The target is a CENP-V/GFA domain-containing protein from Alphaproteobacteria.

Target sequence: MSKAKTRHTGGCGCGAIRYRIDEAPLSSGICHCQTCRKVASAPTLPFVTFPVRTLVYEQGAPRAFASSKGVVRTFCGSCGSPLGYQNDADPGLIDIMTVSLDEPDEYHPTFHVWTSEKVSWDVICDNLPAHPKSRP

Starting binder sequence: GESREEYYRFFRRVWRRAMRALARAGISEEDYDAEDQTEFYYLRQELSQMRDEREALRAVRRFARRYERRKRRRRRQ

The predicted pose of the binder on its target:
Amino acid sequence: MSKAKTRHTGGCGCGAIRYRIDEAPLSSGICHCQTCRKVASAPTLPFVTFPVRTLVYEQGAPRAFASSKGVVRTFCGSCGSPLGYQNDADPGLIDIMTVSLDEPDEYHPTFHVWTSEKVSWDVICDNLPAHPKSRP
Amino acid sequence: GESREEYYRFFRRVWRRAMRALARAGISEEDYDAEDQTEFYYLRQELSQMRDEREALRAVRRFARRYERRKRRRRRQ
């Protein structure tokens, strides 16, 4: 039985923002919802869920906007990289954009959410659970 | 150390109280401009690392004072 890695680092595309998370991730998934697609300008937005209390910005600070009631999204004010998502329904958690982490290959997604909003040409070819909306 | 469950219960309680305090002060998220939304995120970050409700309420009051100052500045323009 291996000890879970507890130090995770990442940042934005331009280097203005650097963050650290000092706790193992809780889950890893891929979101297909319209808001995620528009925020990322991409067909999907992969994310890794962490406890928010361990998140520290070692360099810079993100900007934020409310994408809907009770939902905040963070991004780099210099380059626009989306970085995080928090929902008041799950206080204490943050979803970090998987590909903003320094070692994204360490965070294999295990499920898809919001496939009811997936673009038709973005074909899912894995056998992972696919949820039409949020995960139960 | 505390369990993750104990932390989540504590932060949920703090967050609920913070939102009630802002609502009583007449501060609503739907009135936030871009700077307010970013400052509100910083409050959320700050609260997420607190272990004491009195400390949390002081942070909420600081945010509310900063919010009212920004609102006054915008009116003078």

All structures and binding outcomes described here are computed predictions, not measurements.

The first variant is Q45F, in helix 2 of the binder. Gln45 rests against the target's Tyr57 and hydrogen-bonds to the backbone of its Leu55. The variant is predicted to bind more tightly. Phe45 gives up the hydrogen bond but packs against both residues, suggesting that this nonpolar patch suits a ring better than an amide. Nearby, the binder's Gln49 shifts a backbone hydrogen bond from target Leu55 to Val52. Q45F is kept in the parent sequence, the best design so far, on which each new variant is built.

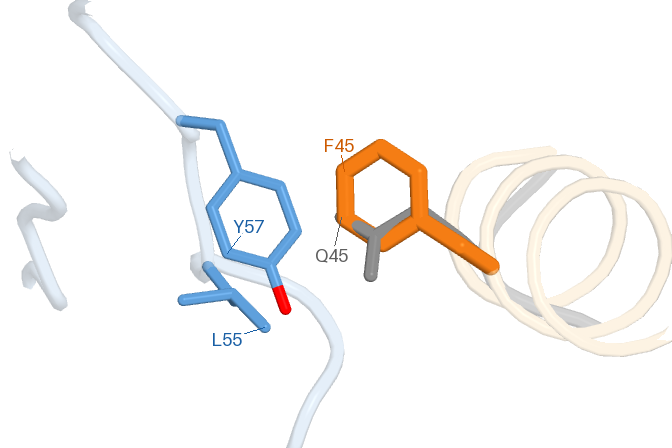
Q45F beside target Leu55 and Tyr57, with the old side chain in gray, the new one in orange and target residues in blue. In every panel, a dashed line is a polar contact in that particular model; the text follows the consensus of the predictions, so the two can differ.

R4Q changes the start of helix 1. The binder's Arg4 lies against target Glu23, Leu26 and Pro51, forms a salt bridge with Glu23 and hydrogen-bonds to the Ala24 backbone, though it also sits near the positive Arg53. The replacement is computed to be unfavorable. Gln4 only grazes Glu23, Leu26 and Pro51. Probably this shorter, polar side chain loses arginine's interactions while offering the nonpolar residues little in return.

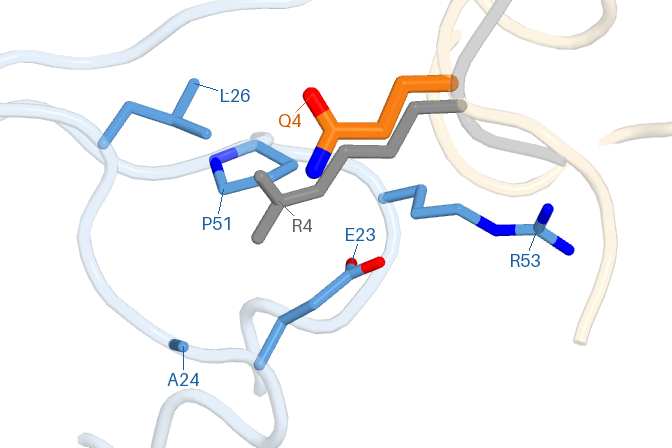
R4Q with target Glu23, Ala24, Leu26, Pro51 and Arg53.

Further along helix 1, F11E replaces a phenylalanine that covers Pro91 and Gly92 in a target loop. This variant is predicted to bind much more weakly. Glu11 hardly reaches either residue. A proline ring and the exposed backbone at a glycine make a good surface for nonpolar packing, so a carboxylate, which prefers water, is likely a poor match.

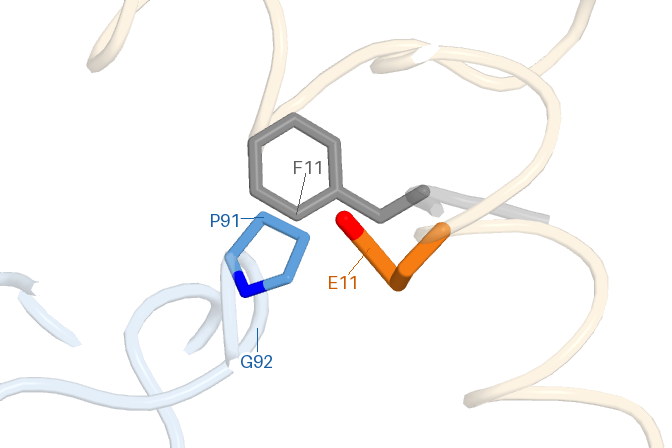
F11E with target Pro91 and Gly92.

Q37I alters a helix 2 glutamine that leans on the target's Phe65 and hydrogen-bonds to the backbone of its Ala66. The computed effect is strongly unfavorable. Ile37 contacts Ala64, Phe65 and Ala66 along this target strand, but its side chain cannot form a hydrogen bond. The added packing apparently does not make up for leaving the backbone without its polar partner.

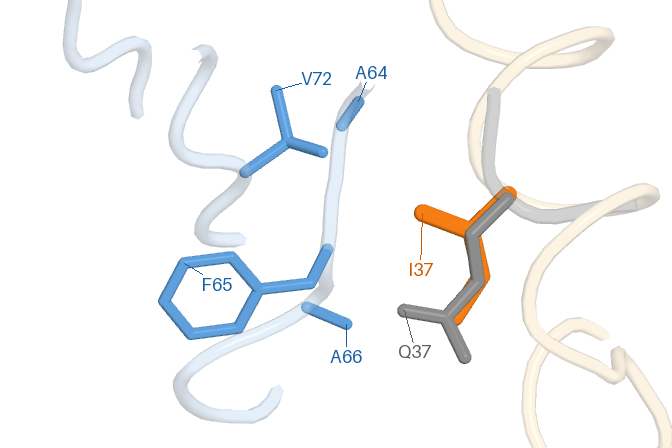
Q37I with target Ala64, Phe65, Ala66 and Val72.

One helical turn later comes Y41N. The binder's Tyr41 nestles among target Tyr57, Pro62, Ala64, Val72 and Thr74, and hydrogen-bonds to Tyr57. With asparagine here, the design is predicted to bind far more weakly. It cannot be placed reliably on the target, so its contacts are unknown. A reasonable inference is that asparagine is too short to supply either the packing or the hydrogen bond.

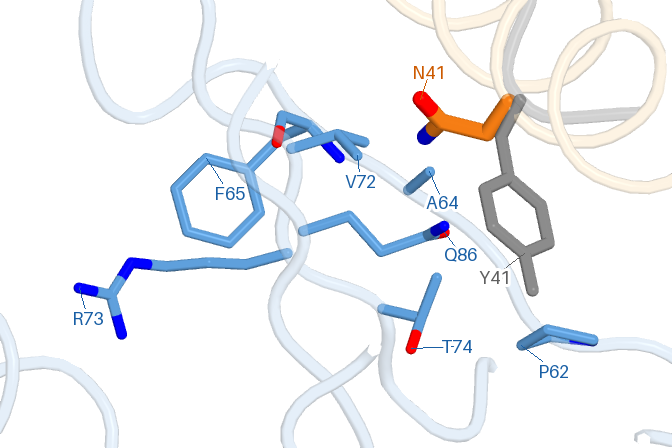
Y41N laid onto the parent's pose, with target residues including Pro62, Ala64, Val72 and Thr74.

R4K+F11R+E29Q changes three binder residues together. In the parent, Arg4 meets the target's Glu23, Leu26 and Pro51, Phe11 covers its Pro91 and Gly92, and the loop residue Glu29 lies near its similarly charged Asp88. The combination is computed to be highly unfavorable. Lys4 has no lasting contact, Arg11 keeps only Gly92, and Gln29 just brushes Asp88. Lost packing along helix 1 may outweigh any relief of repulsion, but the individual effects cannot be separated.

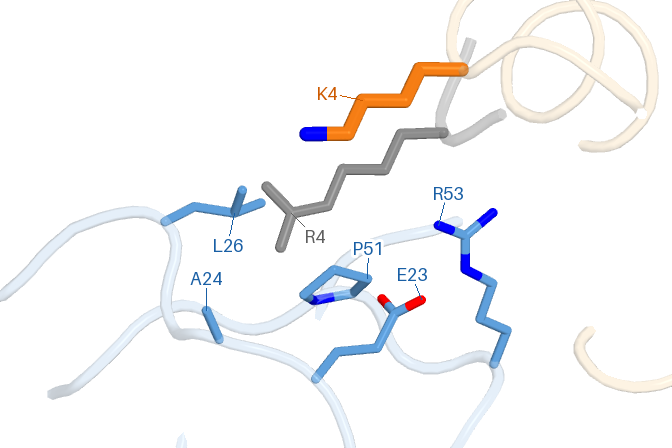
R4K with target Glu23, Ala24, Leu26, Pro51 and Arg53.

M19K replaces a helix 1 methionine that makes no consistent contact with the target. The variant is predicted to bind more tightly. Lys19 forms a salt bridge with target Asp88. In addition, the binder's Trp15 trades packing for a hydrogen bond to that aspartate, and its Glu29 no longer sits close to it. The gain probably comes from giving the acidic side chain a complementary partner at a previously unused position. M19K joins Q45F in the parent sequence.

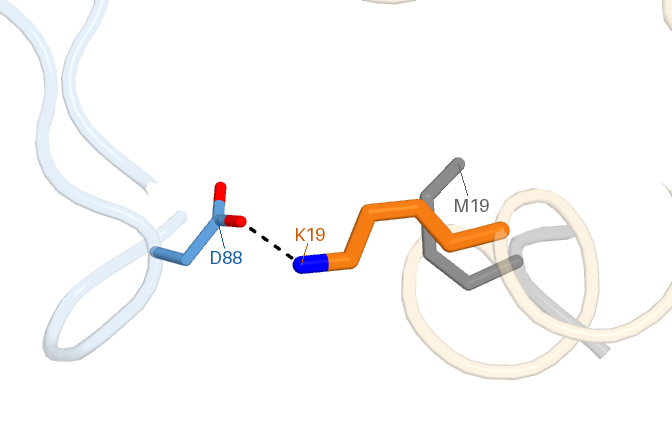
M19K with target Asp88.

Y41L returns to the helix 2 tyrosine, which in this parent hydrogen-bonds to target Tyr57 and packs against it, Ala64, Val72 and Thr74. The replacement is computed to be very unfavorable, and no dependable binding arrangement emerges. Hydrophobicity alone seems insufficient here, since leucine lacks tyrosine's reach, flat ring and hydroxyl.

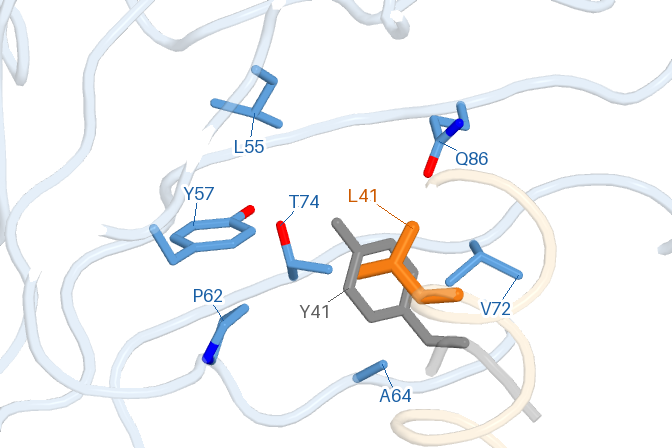
Y41L laid onto the parent's pose, with target residues including Tyr57, Ala64, Val72 and Thr74.

R4E+F45L+Q49R involves both helices. The binder's Arg4 now rests on target Leu26 near Arg53, its Phe45 covers target Leu55 and Tyr57, and its Gln49 hydrogen-bonds to the target backbone at Val52 and Arg53. The resulting design is predicted to bind more weakly. Glu4 brings a negative charge close to target Glu23. Leu45 keeps the same partners, while Arg49 lies against Arg53 and bonds to the Leu55 backbone. Repulsion at position 4 is a plausible cause, although this variant does not isolate it.

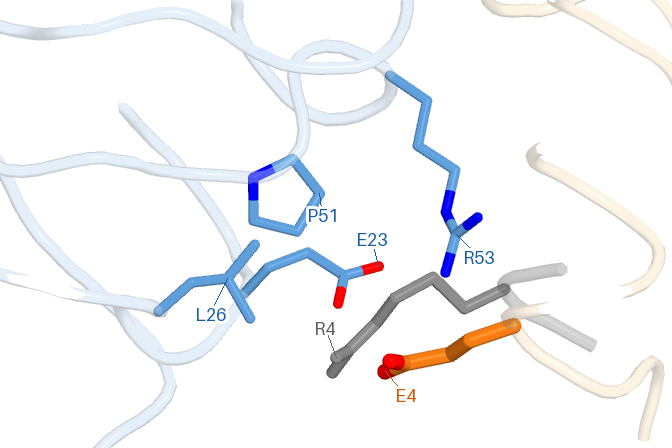
R4E with target Glu23, Leu26, Pro51 and Arg53.

Y41F removes only the hydroxyl from the binder's Tyr41, the group that hydrogen-bonds to target Tyr57. This change is computed to be strongly unfavorable. Phe41 still sits among target Tyr57, Ala64, Val72 and Thr74, and reaches Pro62 as well, but the hydrogen bond is gone. Because the packing survives, the comparison points to the hydroxyl as important. That reading also fits the results for asparagine and leucine.

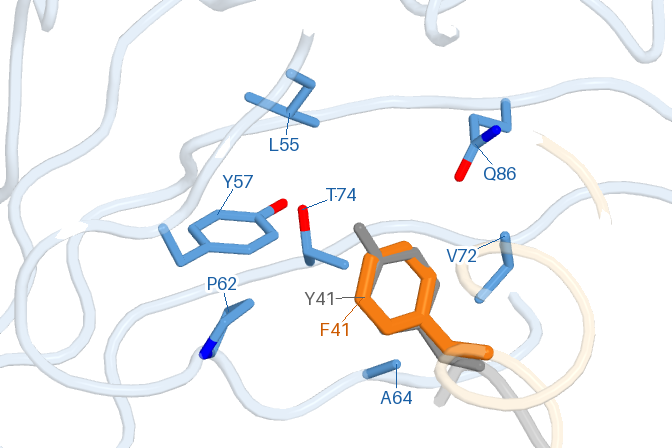
Y41F with target residues including Tyr57, Pro62, Ala64, Val72 and Thr74.

A34Y enlarges a helix 2 alanine that only skims the target's Arg63 and Ala64. The variant is predicted to bind much more weakly. Tyr34 packs against Arg63, and the binder's Glu29 is again close to target Asp88. That repulsion might contribute, but the contacts do not clearly explain so large a loss.

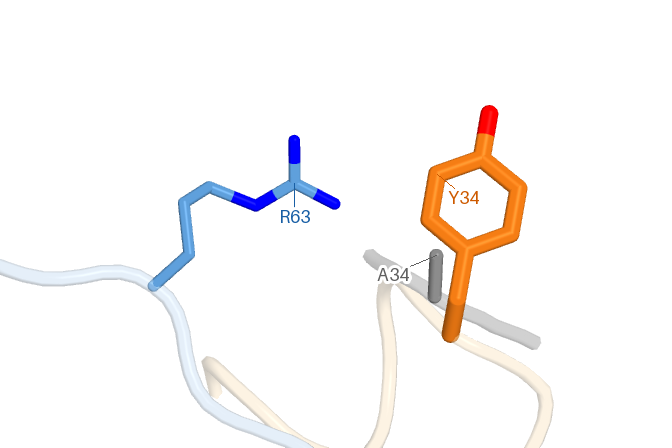
A34Y with target Arg63.

Y7L+F11Y+R12K lies entirely in helix 1. Binder Tyr7 contacts target Val52, Arg53 and Gly92, binder Phe11 contacts Pro91 and Gly92, and binder Arg12 contacts Pro91. Together the replacements are computed to be unfavorable. Tyr11 and Lys12 retain their predecessors' partners, whereas Leu7 keeps only Arg53, and the binder's Tyr8 loses target Leu93. Reduced packing around positions 7 and 8 may be responsible, though no single replacement can be blamed.

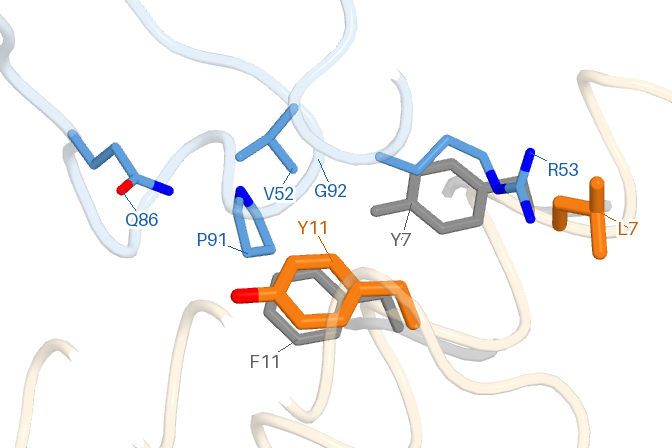
F11Y and Y7L with target Val52, Arg53, Gln86, Pro91 and Gly92.

Y7R+Y41Q+Y42M replaces three binder tyrosines. Tyr7 spans target Val52, Arg53 and Gly92, Tyr41 occupies its site beside target Tyr57, and Tyr42 rests on target Ala61 while hydrogen-bonding to the Pro62 backbone. This design is predicted to bind far more weakly, and it docks differently. Arg7 has no stable partner, Gln41 meets target Leu55 and hydrogen-bonds to Gln86, and Met42 lies against target Arg53. The rearrangement suggests that these tyrosines, as a group, help set the binder's orientation.

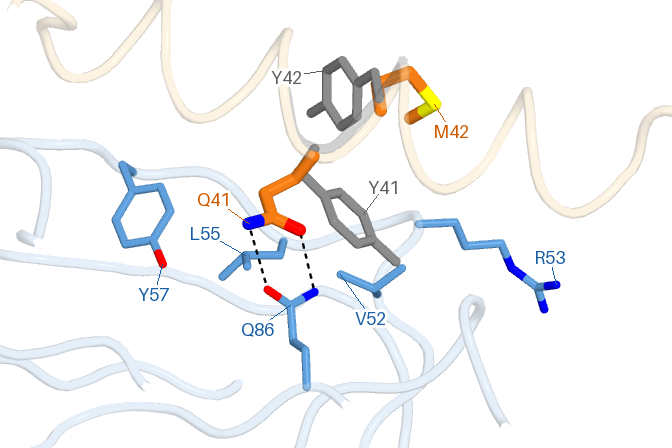
Y41Q and Y42M, with the parent laid onto the variant's pose, beside target Val52, Arg53, Leu55, Tyr57 and Gln86.

Y7W+K19E+R51Y again changes Tyr7, along with the binder's Lys19, which pairs with target Asp88, and its loop residue Arg51, which sits near the target's positive Arg53. The computed result is highly unfavorable. Trp7 still contacts target Arg53 and Gly92, and Tyr51 scarcely meets Arg53. Glu19 now faces Asp88 with the same charge, and the binder's Trp15 loses its hydrogen bond there. The charge reversal is a likely contributor, given M19K, but the other replacements may matter too.

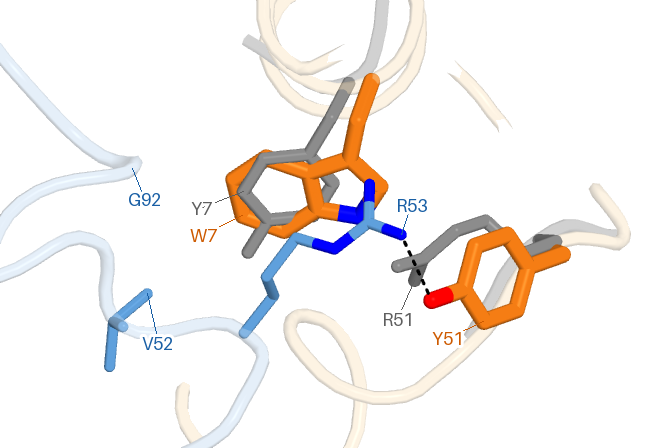
Y7W and R51Y with target Val52, Arg53 and Gly92.

Y8Q exchanges a helix 1 tyrosine that lies over the target's Gly92 and Leu93. The variant is predicted to bind much more weakly. Gln8 makes only marginal contact with Leu93. Helix 2 is affected as well, with Tyr41 losing its packing against target Tyr57, and Arg44 against target Gln86. Position 8 appears to need a nonpolar surface to set against Leu93.

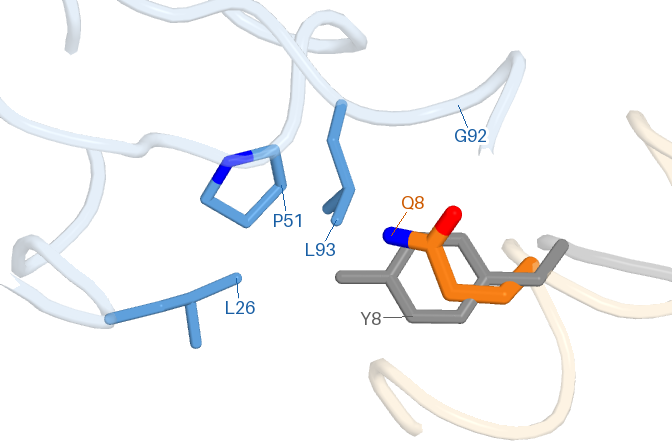
Y8Q with target Leu26, Pro51, Gly92 and Leu93.

F11G removes the binder side chain that covers target Pro91 and Gly92. This replacement is computed to be very unfavorable. Gly11 hardly touches Pro91, and new packing there by the binder's Trp15 does not compensate. As with F11E, the likely problem is lost nonpolar cover for the target loop. Glycine may also make helix 1 less stable.

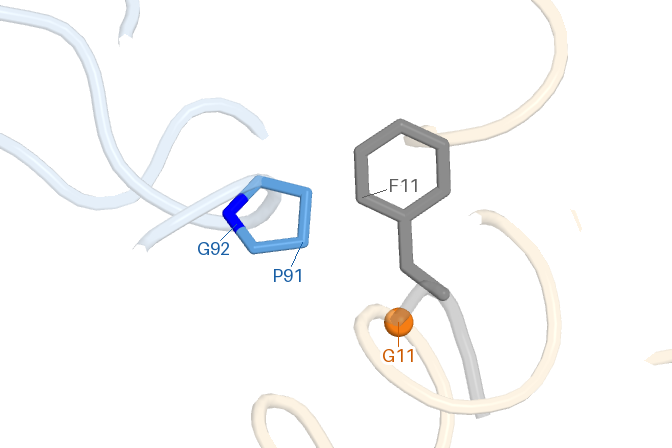
F11G with target Pro91 and Gly92.

K19R swaps the helix 1 lysine that forms a salt bridge with target Asp88. The variant is predicted to bind about as tightly as the parent. Arg19 makes the same salt bridge, suggesting that a positive charge within reach matters more than the group carrying it. The parent sequence keeps lysine.

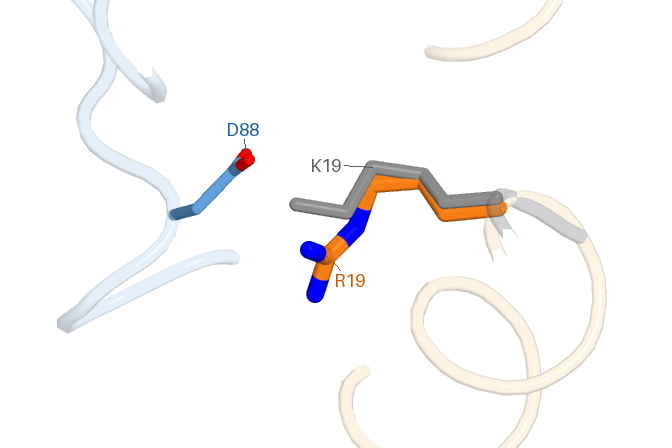
K19R with target Asp88.

R4L+Y8L+F11M runs along one face of helix 1. Arg4 rests on target Leu26 near the like-charged Arg53, Tyr8 on target Gly92 and Leu93, and Phe11 on target Pro91 and Gly92. The combination is computed to be favorable, and all three replacements are kept. Leu4 packs against target Leu26 and Pro51 without bringing a charge near Arg53, while Leu8 and Met11 preserve the partners of the rings they replace. The binder's Trp15 also gains packing against target Asp88 and Pro91. No replacement can be credited alone, but this face seems to need nonpolar bulk, which need not be aromatic.

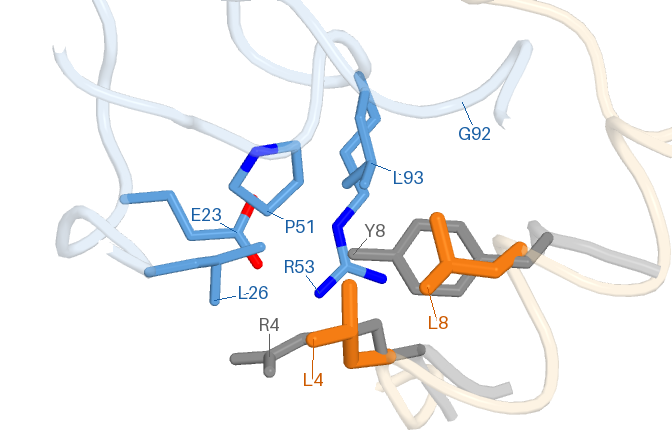
R4L and Y8L with target Glu23, Leu26, Pro51, Arg53, Gly92 and Leu93.

The best design overall carries R4L+Y8L+F11M+M19K+Q45F. It is predicted to bind much more tightly than the starting binder, and its interface is modelled with confidence.

Final binder sequence: GESLEEYLRFMRRVWRRAKRALARAGISEEDYDAEDQTEFYYLRFELSQMRDEREALRAVRRFARRYERRKRRRRRQ

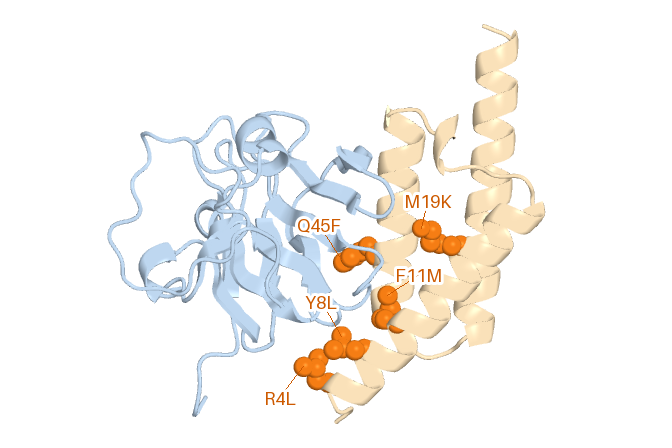
The whole final complex, with the target in pale blue, the binder in pale orange and side chains that differ from the start as orange spheres.

Against this target, the predictions favor two helices that combine nonpolar packing with a few well-placed polar groups. On helix 1, binder positions 4, 8 and 11 do best with substantial nonpolar side chains, here leucine, leucine and methionine, covering target Leu26, Pro51 and the stretch from Pro91 to Leu93. The binder's Tyr7 spans target Arg53 and Gly92, although it is never changed alone. Lysine or arginine at position 19 complements target Asp88, alongside the binder's Trp15 and Arg44.

On helix 2, the predictions favor tyrosine at position 41, with both its ring and its hydrogen bond to target Tyr57. They also favor glutamine at 37, bonding to the backbone of target Ala66, and phenylalanine at 45, against target Leu55 and Tyr57. They argue against strongly polar side chains at 8 and 11, glycine at 11, glutamine at 4, tyrosine at 34, acidic residues near target Glu23 or Asp88, and giving up the hydrogen bonds at 37 or 41 for packing alone.